Nanobody variants against a plasmid-related protein

Target, a plasmid-related protein from Paracidovorax: MSAADDHGPAGFDETLWAHRCAELAARARGRSGAVWELYVRNLSADVDEVMPTVPTAARQRAAEIARDFGYETREVLAAEAPHPGQCAHFLPFDSCPLGCGSVEEHE

Starting nanobody, numbered sequentially rather than by an antibody scheme: QLQLVESGGGLVQPGGSLRLSCEASGFTFSYAFMGWYRQAPGKQRELVAYIDYLGSAEYADSVKGRFTISRDNAKNTVYLQMNSLRPEDTAIYYCAKQRGPFGGSNPDYWGKGTPVTVSS

Here is the predicted structure of the unmutated complex.
């Protein structure tokens, strides 16, 4: 355990940031139905939305902390599109509780 | 350099108890999600329990009420207290550093494992 990590670069409060990430993680869990890929995308979008409030010098460290909660960059997430046969919710079309199996399928 | 060193495994009779320990180094332990997984021969590795950085824990249904995960941030150590052990708990138990909640799909790093055998 390192006490020095509580106040990273230039007044960045790592403990406060970790609490913020935990709040965002809880929201992402509630929206994701225990589906890891949806959780990561929801969490990462929310982290990206609040990252501009972090001083520029601390953003690399803030991202490292957020990664322990499941954060990924947009570049990584763009490479992880749903597989064929999965809906946008990363579930089989016929098993999606949001009704993706009832929408049109075209050749 | 990230290390996870498990200890405390062994041979125990059904109904017995064991306490596993995992000492971590090379990362900021106090912010990490930590987990215990197990793998029986010929089976997939499965989540047993994980604990978030605030100390909130979740358990596999098969171990609820019998196993307790805990952490000591001053010692960079996560524990698994295993009570009322059954033969089906026989497995190699692995400590893992996770990325957030949910088991099975998100561990960053694994220890080498500590074997637990429950046999009459």
């Amino acid at each position: 355990m390192s006490a020095a990590d509580d106040h990273g670069p230039a007044g960045f409060d790592e403990t406060l940031w970790a609490h913020r990430c935990a709040e965002l993680a809880a929201r992402a869990r509630g929206r994701s139905g225990a589906v890891w890929e949806l959780y990561v995308r929801n969490l990462s979008a929310d982290v990206d939305e609040v990252m501009p409030t972090v001083p520029t010098a601390a953003r690399q460290r803030a991202a490292e902390i957020a990664r322990d909660f499941g954060y990924e960059t947009r570049e990584v997430l763009a490479a992880e599109a749903p597989h064929p046969g999965q809906c946008a919710h990363f579930l089989p079309f016929d098993s999606c509780p949001l009704g993706c199996g009832s929408v049109e399928e075209h050749e | 350099q990230l290390q996870l060193v498990e200890s405390g495994g062994g041979l125990v009779q059904p109904g017995g108890s064991l306490r596993l320990s995992c000492e971590a180094s090379g990362f900021t332990f106090s912010y990490a999600f930590m987990g215990w997984y197990r793998q029986a021969p010929g089976k997939q590795r499965e989540l047993v329990a994980y604990i978030d950085y605030l100390g909130s824990a979740e358990y596999a249904d098969s171990v609820k009420g019998r196993f307790t995960i805990s952490r000591d941030n001053a010692k960079n150590t996560v524990y698994l207290q295993m009570n009322s052990l059954r033969p089906e708990d026989t497995a190699i138990y692995y400590c893992a550093k996770q990325r957030g909640p949910f088991g099975g799909s998100n561990p960053d790093y694994w220890g080498k494992g500590t074997p637990v055998t429950v046999s009459s």

The structures and binding changes described here were predicted by computation, not observed in experiments.

Trial 1. Binding to the target was modelled for the K97R variant, and the result was a loss relative to the starting design, which remained the current lead. Lys97, in the binder's CDR3 loop, had formed a salt bridge with Asp68 on a target helix. Arginine kept the positive charge, so size or shape probably mattered too, although the variant could not be placed reliably.

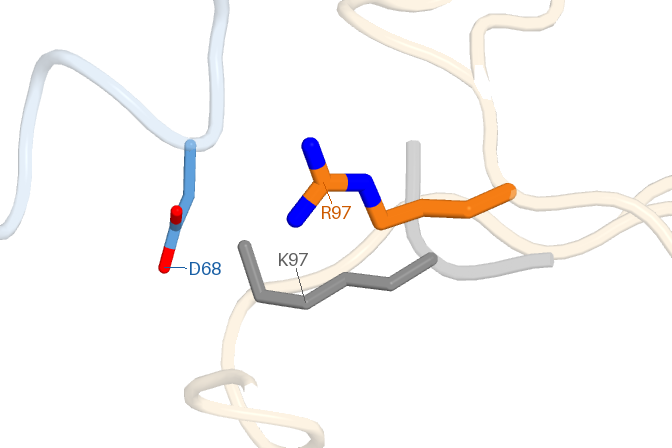
K97R beside target Asp68, with the old side chain in gray, the new one in orange and the target in blue. Each close-up shows one of several predicted models, with close polar atoms joined by dashes; the text counts only contacts that most of the models share.

Trial 2. For Y53W and R99F together, the model predicted impaired binding. Tyr53 in CDR2 had rested against target Ala18, His19, Ala22 and Phe69, with hydrogen bonds to Ala18 and His19, while Arg99 in CDR3 had touched target Arg67 and formed a salt bridge with Glu72. Phenylalanine cannot make that bridge, but the new contacts were uncertain and neither edit could be blamed alone.

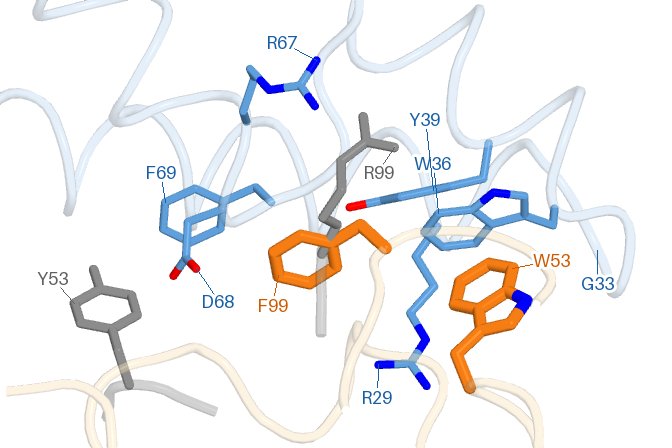
Y53W and R99F, with target residues including Arg29, Arg67, Asp68 and Phe69.

Trial 3. Following Q98N, predicted affinity decreased relative to the current lead. Gln98 in CDR3 had only grazed target Asp68, and asparagine offers the same amide on a shorter arm. No dependable structure emerged, and so slight a contact did not explain the loss.

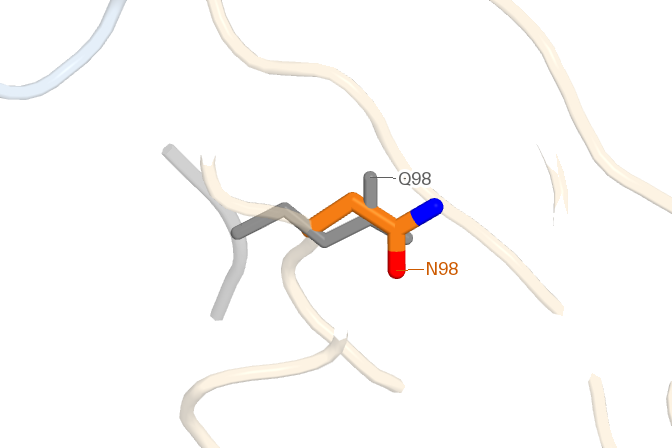
Q98N, with no target residue near enough to be drawn.

Trial 4. Due to P101D, the modelled interaction was undermined. Pro101 in CDR3 had lain against target Arg29 and Tyr39. An aspartate might have paired with that arginine, but its position was unresolved. Proline provides a nonpolar ring and restrains the backbone, and either property may have been missed.

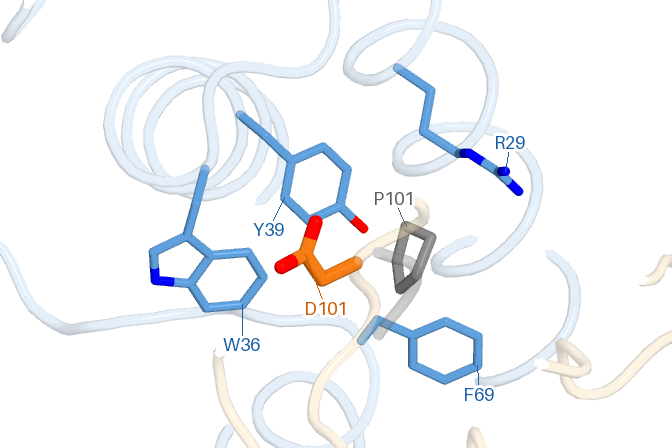
P101D among target Arg29, Trp36, Tyr39 and Phe69.

Trial 5. When R99Y was examined, computed binding fell short of the current lead. Tyrosine's placement was uncertain, but a neutral ring could not reproduce the salt bridge from binder Arg99 to target Glu72. This single edit suggested that the charge was useful.

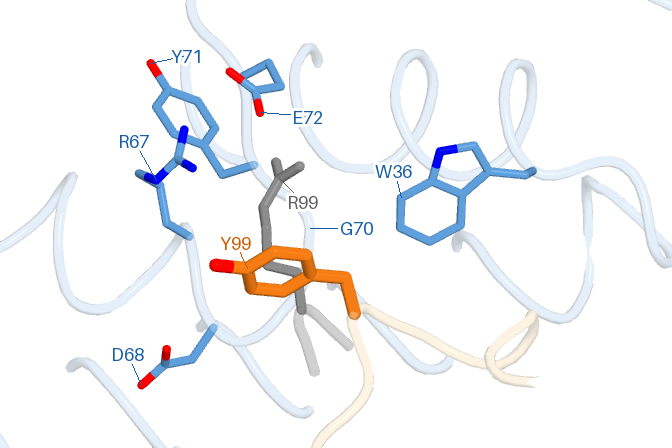
R99Y, with target residues including Arg67, Asp68 and Glu72.

Trial 6. The prediction for Y53L was improved binding, and this variant became the current lead. Leucine kept the CDR2 contacts with target Ala18, Ala22 and Phe69, while giving up tyrosine's hydrogen bonds and its contact with His19. Two alanines and a phenylalanine make a nonpolar patch, which a compact aliphatic side chain may have fitted more comfortably. Interface hydrogen bonds can be worth little, because both partners must first give up bonds to water.

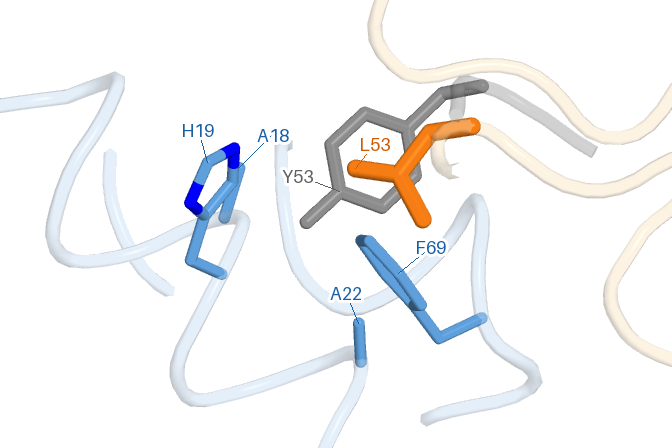
Y53L beside target Ala18, His19, Ala22 and Phe69.

Trial 7. After R99D, predicted affinity dropped far below that of the current lead. Binder Arg99 had been close to the like charge of target Arg67 while bridging to Glu72. Reversing the charge could have eased the repulsion from Arg67, but would also have turned attraction to Glu72 into repulsion. The second effect plausibly dominated, though there was no trustworthy structure to confirm it.

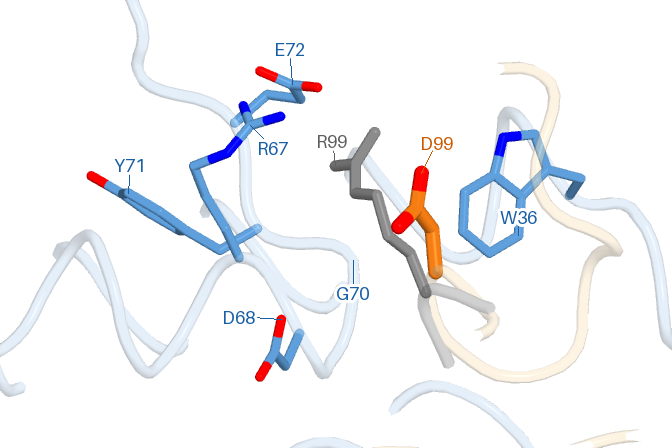
R99D laid onto the earlier design's pose, with target residues including Arg67, Asp68 and Glu72.

Trial 8. With Y31L, the predicted interaction weakened. Tyr31 in CDR1 had covered Glu14, Ala18 and Ile65 on the target's helical surface. The variant's binding geometry was unclear, but leucine was probably too small to span the same area. The substitution that had helped at binder position 53 thus did not transfer to this site.

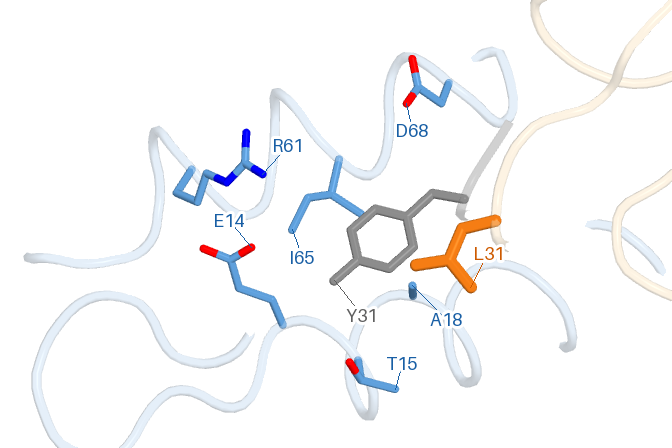
Y31L, with target residues including Glu14, Ala18 and Ile65.

Trial 9. Binding was computed for S56F combined with P107A, and the result was a large gain, so both edits entered the current lead. Ser56 in CDR2 had made no lasting target contact, whereas Phe56 lay against target Arg29, where an aromatic face can attract the positive charge. Position 107 in CDR3 had no consistent contact before or after, though removing a proline can change a loop's shape. Elsewhere, binder Leu54 gained contact with target Ala22, and binder Asp108 no longer sat near the like charge of target Asp68. Neither edit was tried alone, so the credit could not be divided.

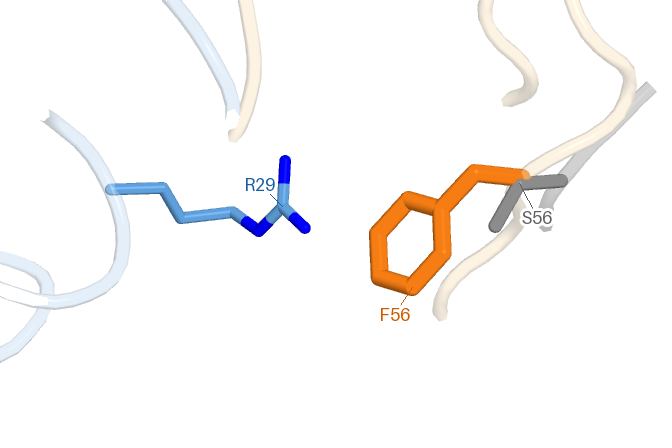
S56F beside target Arg29.

Trial 10. For L53Y, the model returned severely impaired binding. The restored tyrosine touched target Ala18, His19, Ala22 and Phe69, just as leucine did in the current lead, so the contacts did not account for the difference. The result nevertheless agreed with trial 6 and supported the inference that this patch suited the smaller, nonpolar residue.

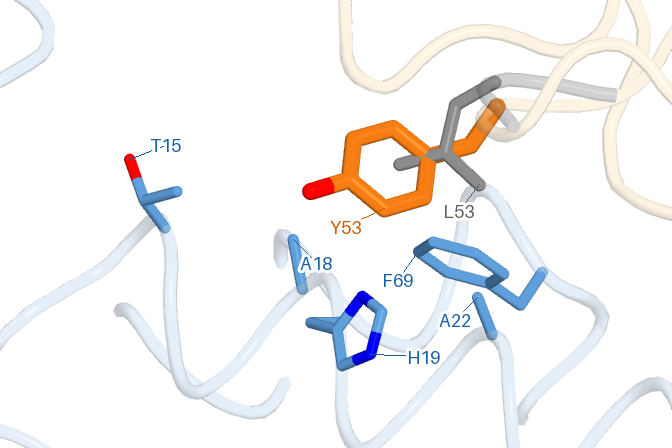
L53Y among target Thr15, Ala18, His19, Ala22 and Phe69.

Trial 11. Following Y31L, now made in the updated lead, predicted affinity again decreased. Binder Tyr31 had contacted target Glu14, Ala18 and Ile65 and formed a hydrogen bond to Glu14. Leucine reached only Ala18. That shrunken footprint supported the idea that this position needed a broad side chain.

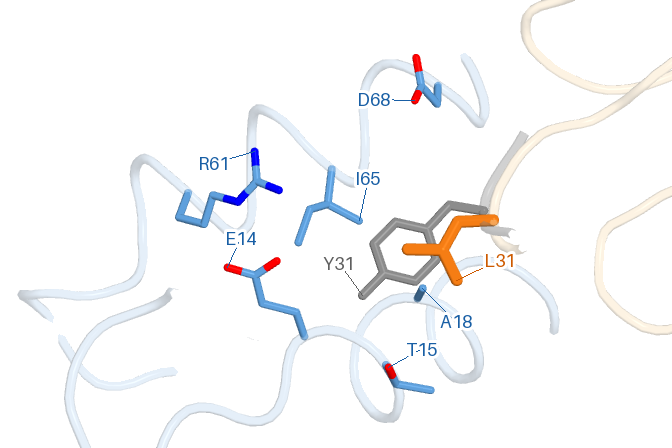
Y31L, with target residues including Glu14, Thr15, Ala18 and Ile65.

Trial 12. Owing to Y50R, the computed interaction was greatly undermined. Tyr50 in CDR2 had hydrogen-bonded to target Arg29 in the starting design, but only brushed it in the current lead. The variant could not be positioned with confidence, though repulsion between the two arginines was a reasonable explanation. Even a lightly engaged position can be a poor place for a charge.

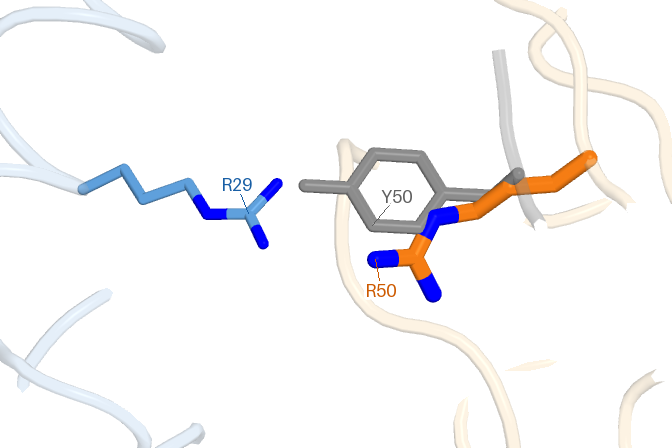
Y50R beside target Arg29.

Trial 13. The G100S variant was assessed for binding, and the prediction was a large loss against the current lead. Gly100 in CDR3 had formed a hydrogen bond from its backbone to that of target Asp68. Serine has the same backbone groups, but glycine permits closer approach and unusual backbone angles. Crowding or strain was therefore plausible, although no reliable structure showed either.

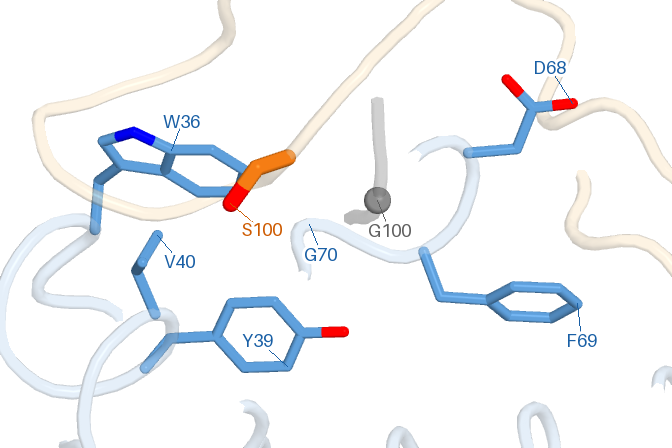
G100S laid onto the earlier design's pose, with target residues including Trp36, Tyr39, Asp68 and Phe69.

Trial 14. Model output for P101F indicated much poorer binding. Phenylalanine might seem a good partner for target Arg29 and Tyr39, which binder Pro101 had touched, yet no convincing bound arrangement emerged. Since both an acidic and an aromatic replacement had lost ground, proline's compactness or its hold on the loop probably mattered.

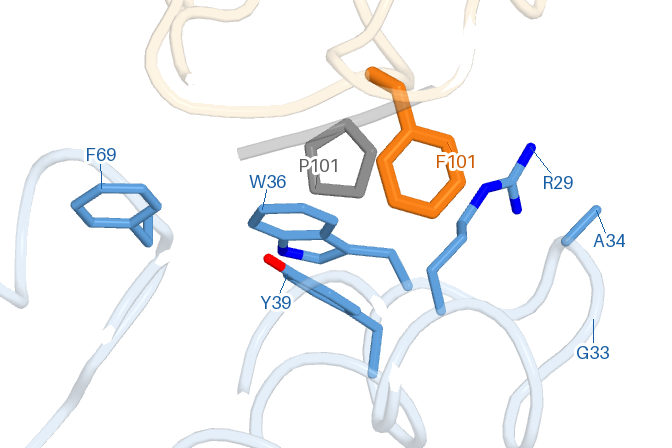
P101F, with target residues including Arg29, Trp36 and Tyr39.

Trial 15. After Y31W, predicted affinity increased, and the variant became the current lead. Tryptophan gave up tyrosine's hydrogen bond to target Glu14 but still covered Glu14, Ala18 and Ile65. It also reached Asp68 and Phe69 and formed a hydrogen bond to Asp68. The larger indole ring, with its NH donor, appeared to suit the broad surface that leucine had covered poorly.

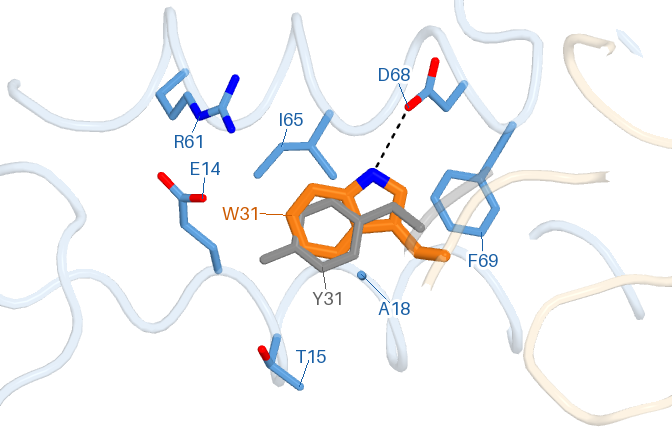
Y31W, with target residues including Glu14, Ala18, Ile65, Asp68 and Phe69.

Trial 16. With W31F and F56D together, the modelled interaction weakened. Binder Phe31 touched target Glu14, Thr15, Ala18 and Ile65, but lost Phe69 and Asp68, including the hydrogen bond. Binder Asp56 made no persistent contact, despite carrying the opposite charge to target Arg29, against which Phe56 had rested. Contact with target His19 also passed from binder Leu53 to Leu54. Both edited sites lost interactions, so either or both could have been responsible.

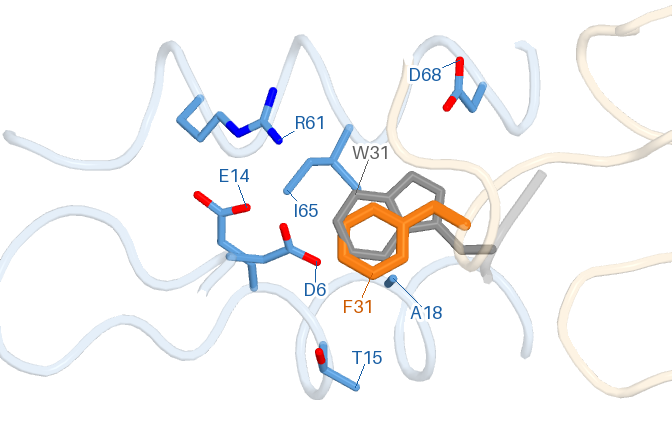
W31F, with target residues including Glu14, Thr15, Ala18, Ile65 and Asp68.

Trial 17. Binding was modelled for G100Y, and it came out far below the current lead. The tyrosine could not be located reliably, leaving the fate of the backbone hydrogen bond to target Asp68 unknown. Small serine and bulky tyrosine had both been very costly, which suggested that this point in CDR3 had little tolerance for a side chain.

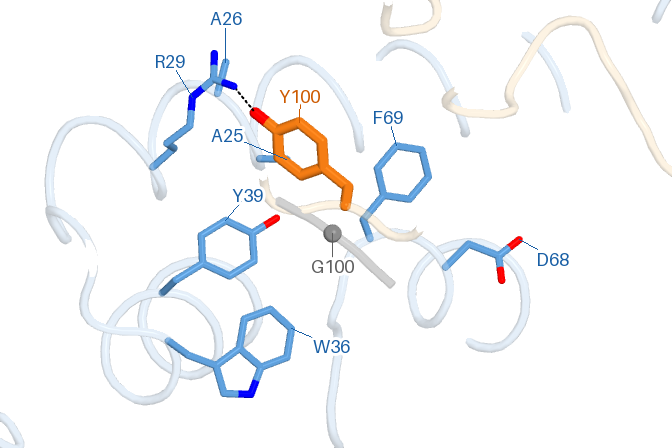
G100Y, with target residues including Arg29, Trp36, Tyr39, Asp68 and Phe69.

The best design overall was the lead from trial 15, carrying Y31W, Y53L, S56F and P107A. It was predicted to bind far better than the starting design, and its interface was modelled with confidence.

Final sequence: QLQLVESGGGLVQPGGSLRLSCEASGFTFSWAFMGWYRQAPGKQRELVAYIDLLGFAEYADSVKGRFTISRDNAKNTVYLQMNSLRPEDTAIYYCAKQRGPFGGSNADYWGKGTPVTVSS

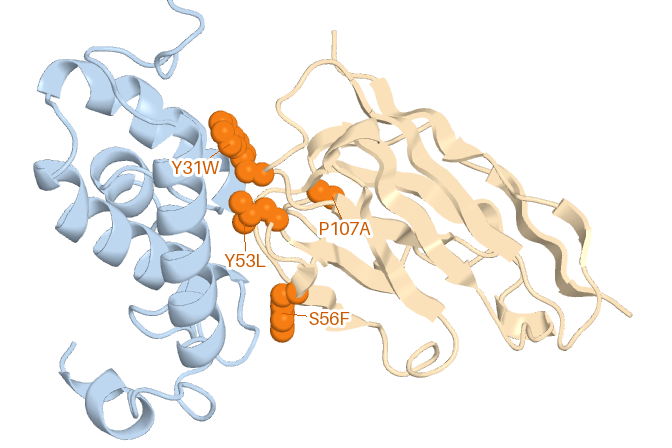
The whole final complex, with the target in pale blue, the binder in pale orange and side chains that differ from the start as orange spheres.

In CDR1 and CDR2, the predictions favored hydrophobic side chains sized to their sites. Binder position 31 did best with a broad tryptophan that reached from target Glu14 to Phe69 and hydrogen-bonded to Asp68. Position 53 did best with a compact leucine against target His19, Ala22 and Phe69, supported by binder Phe33 and Leu54. Phe56 against target Arg29 was favored in combination with binder Ala107.

In CDR3, the predictions favored keeping Lys97 and Arg99 as positive partners for target Asp68 and Glu72, Gly100 for the backbone bond to target Asp68, and Pro101 against target Arg29 and Tyr39. Binder Phe102 covered target Arg29, Ala34, Trp36 and Tyr39, and binder Asn106 also touched Trp36, but neither was varied. The predictions argued against a smaller residue at binder position 31, tyrosine at 53, arginine at 50 or 97, asparagine at 98, loss of the positive charge at 99, and replacement of the glycine or proline at 100 and 101.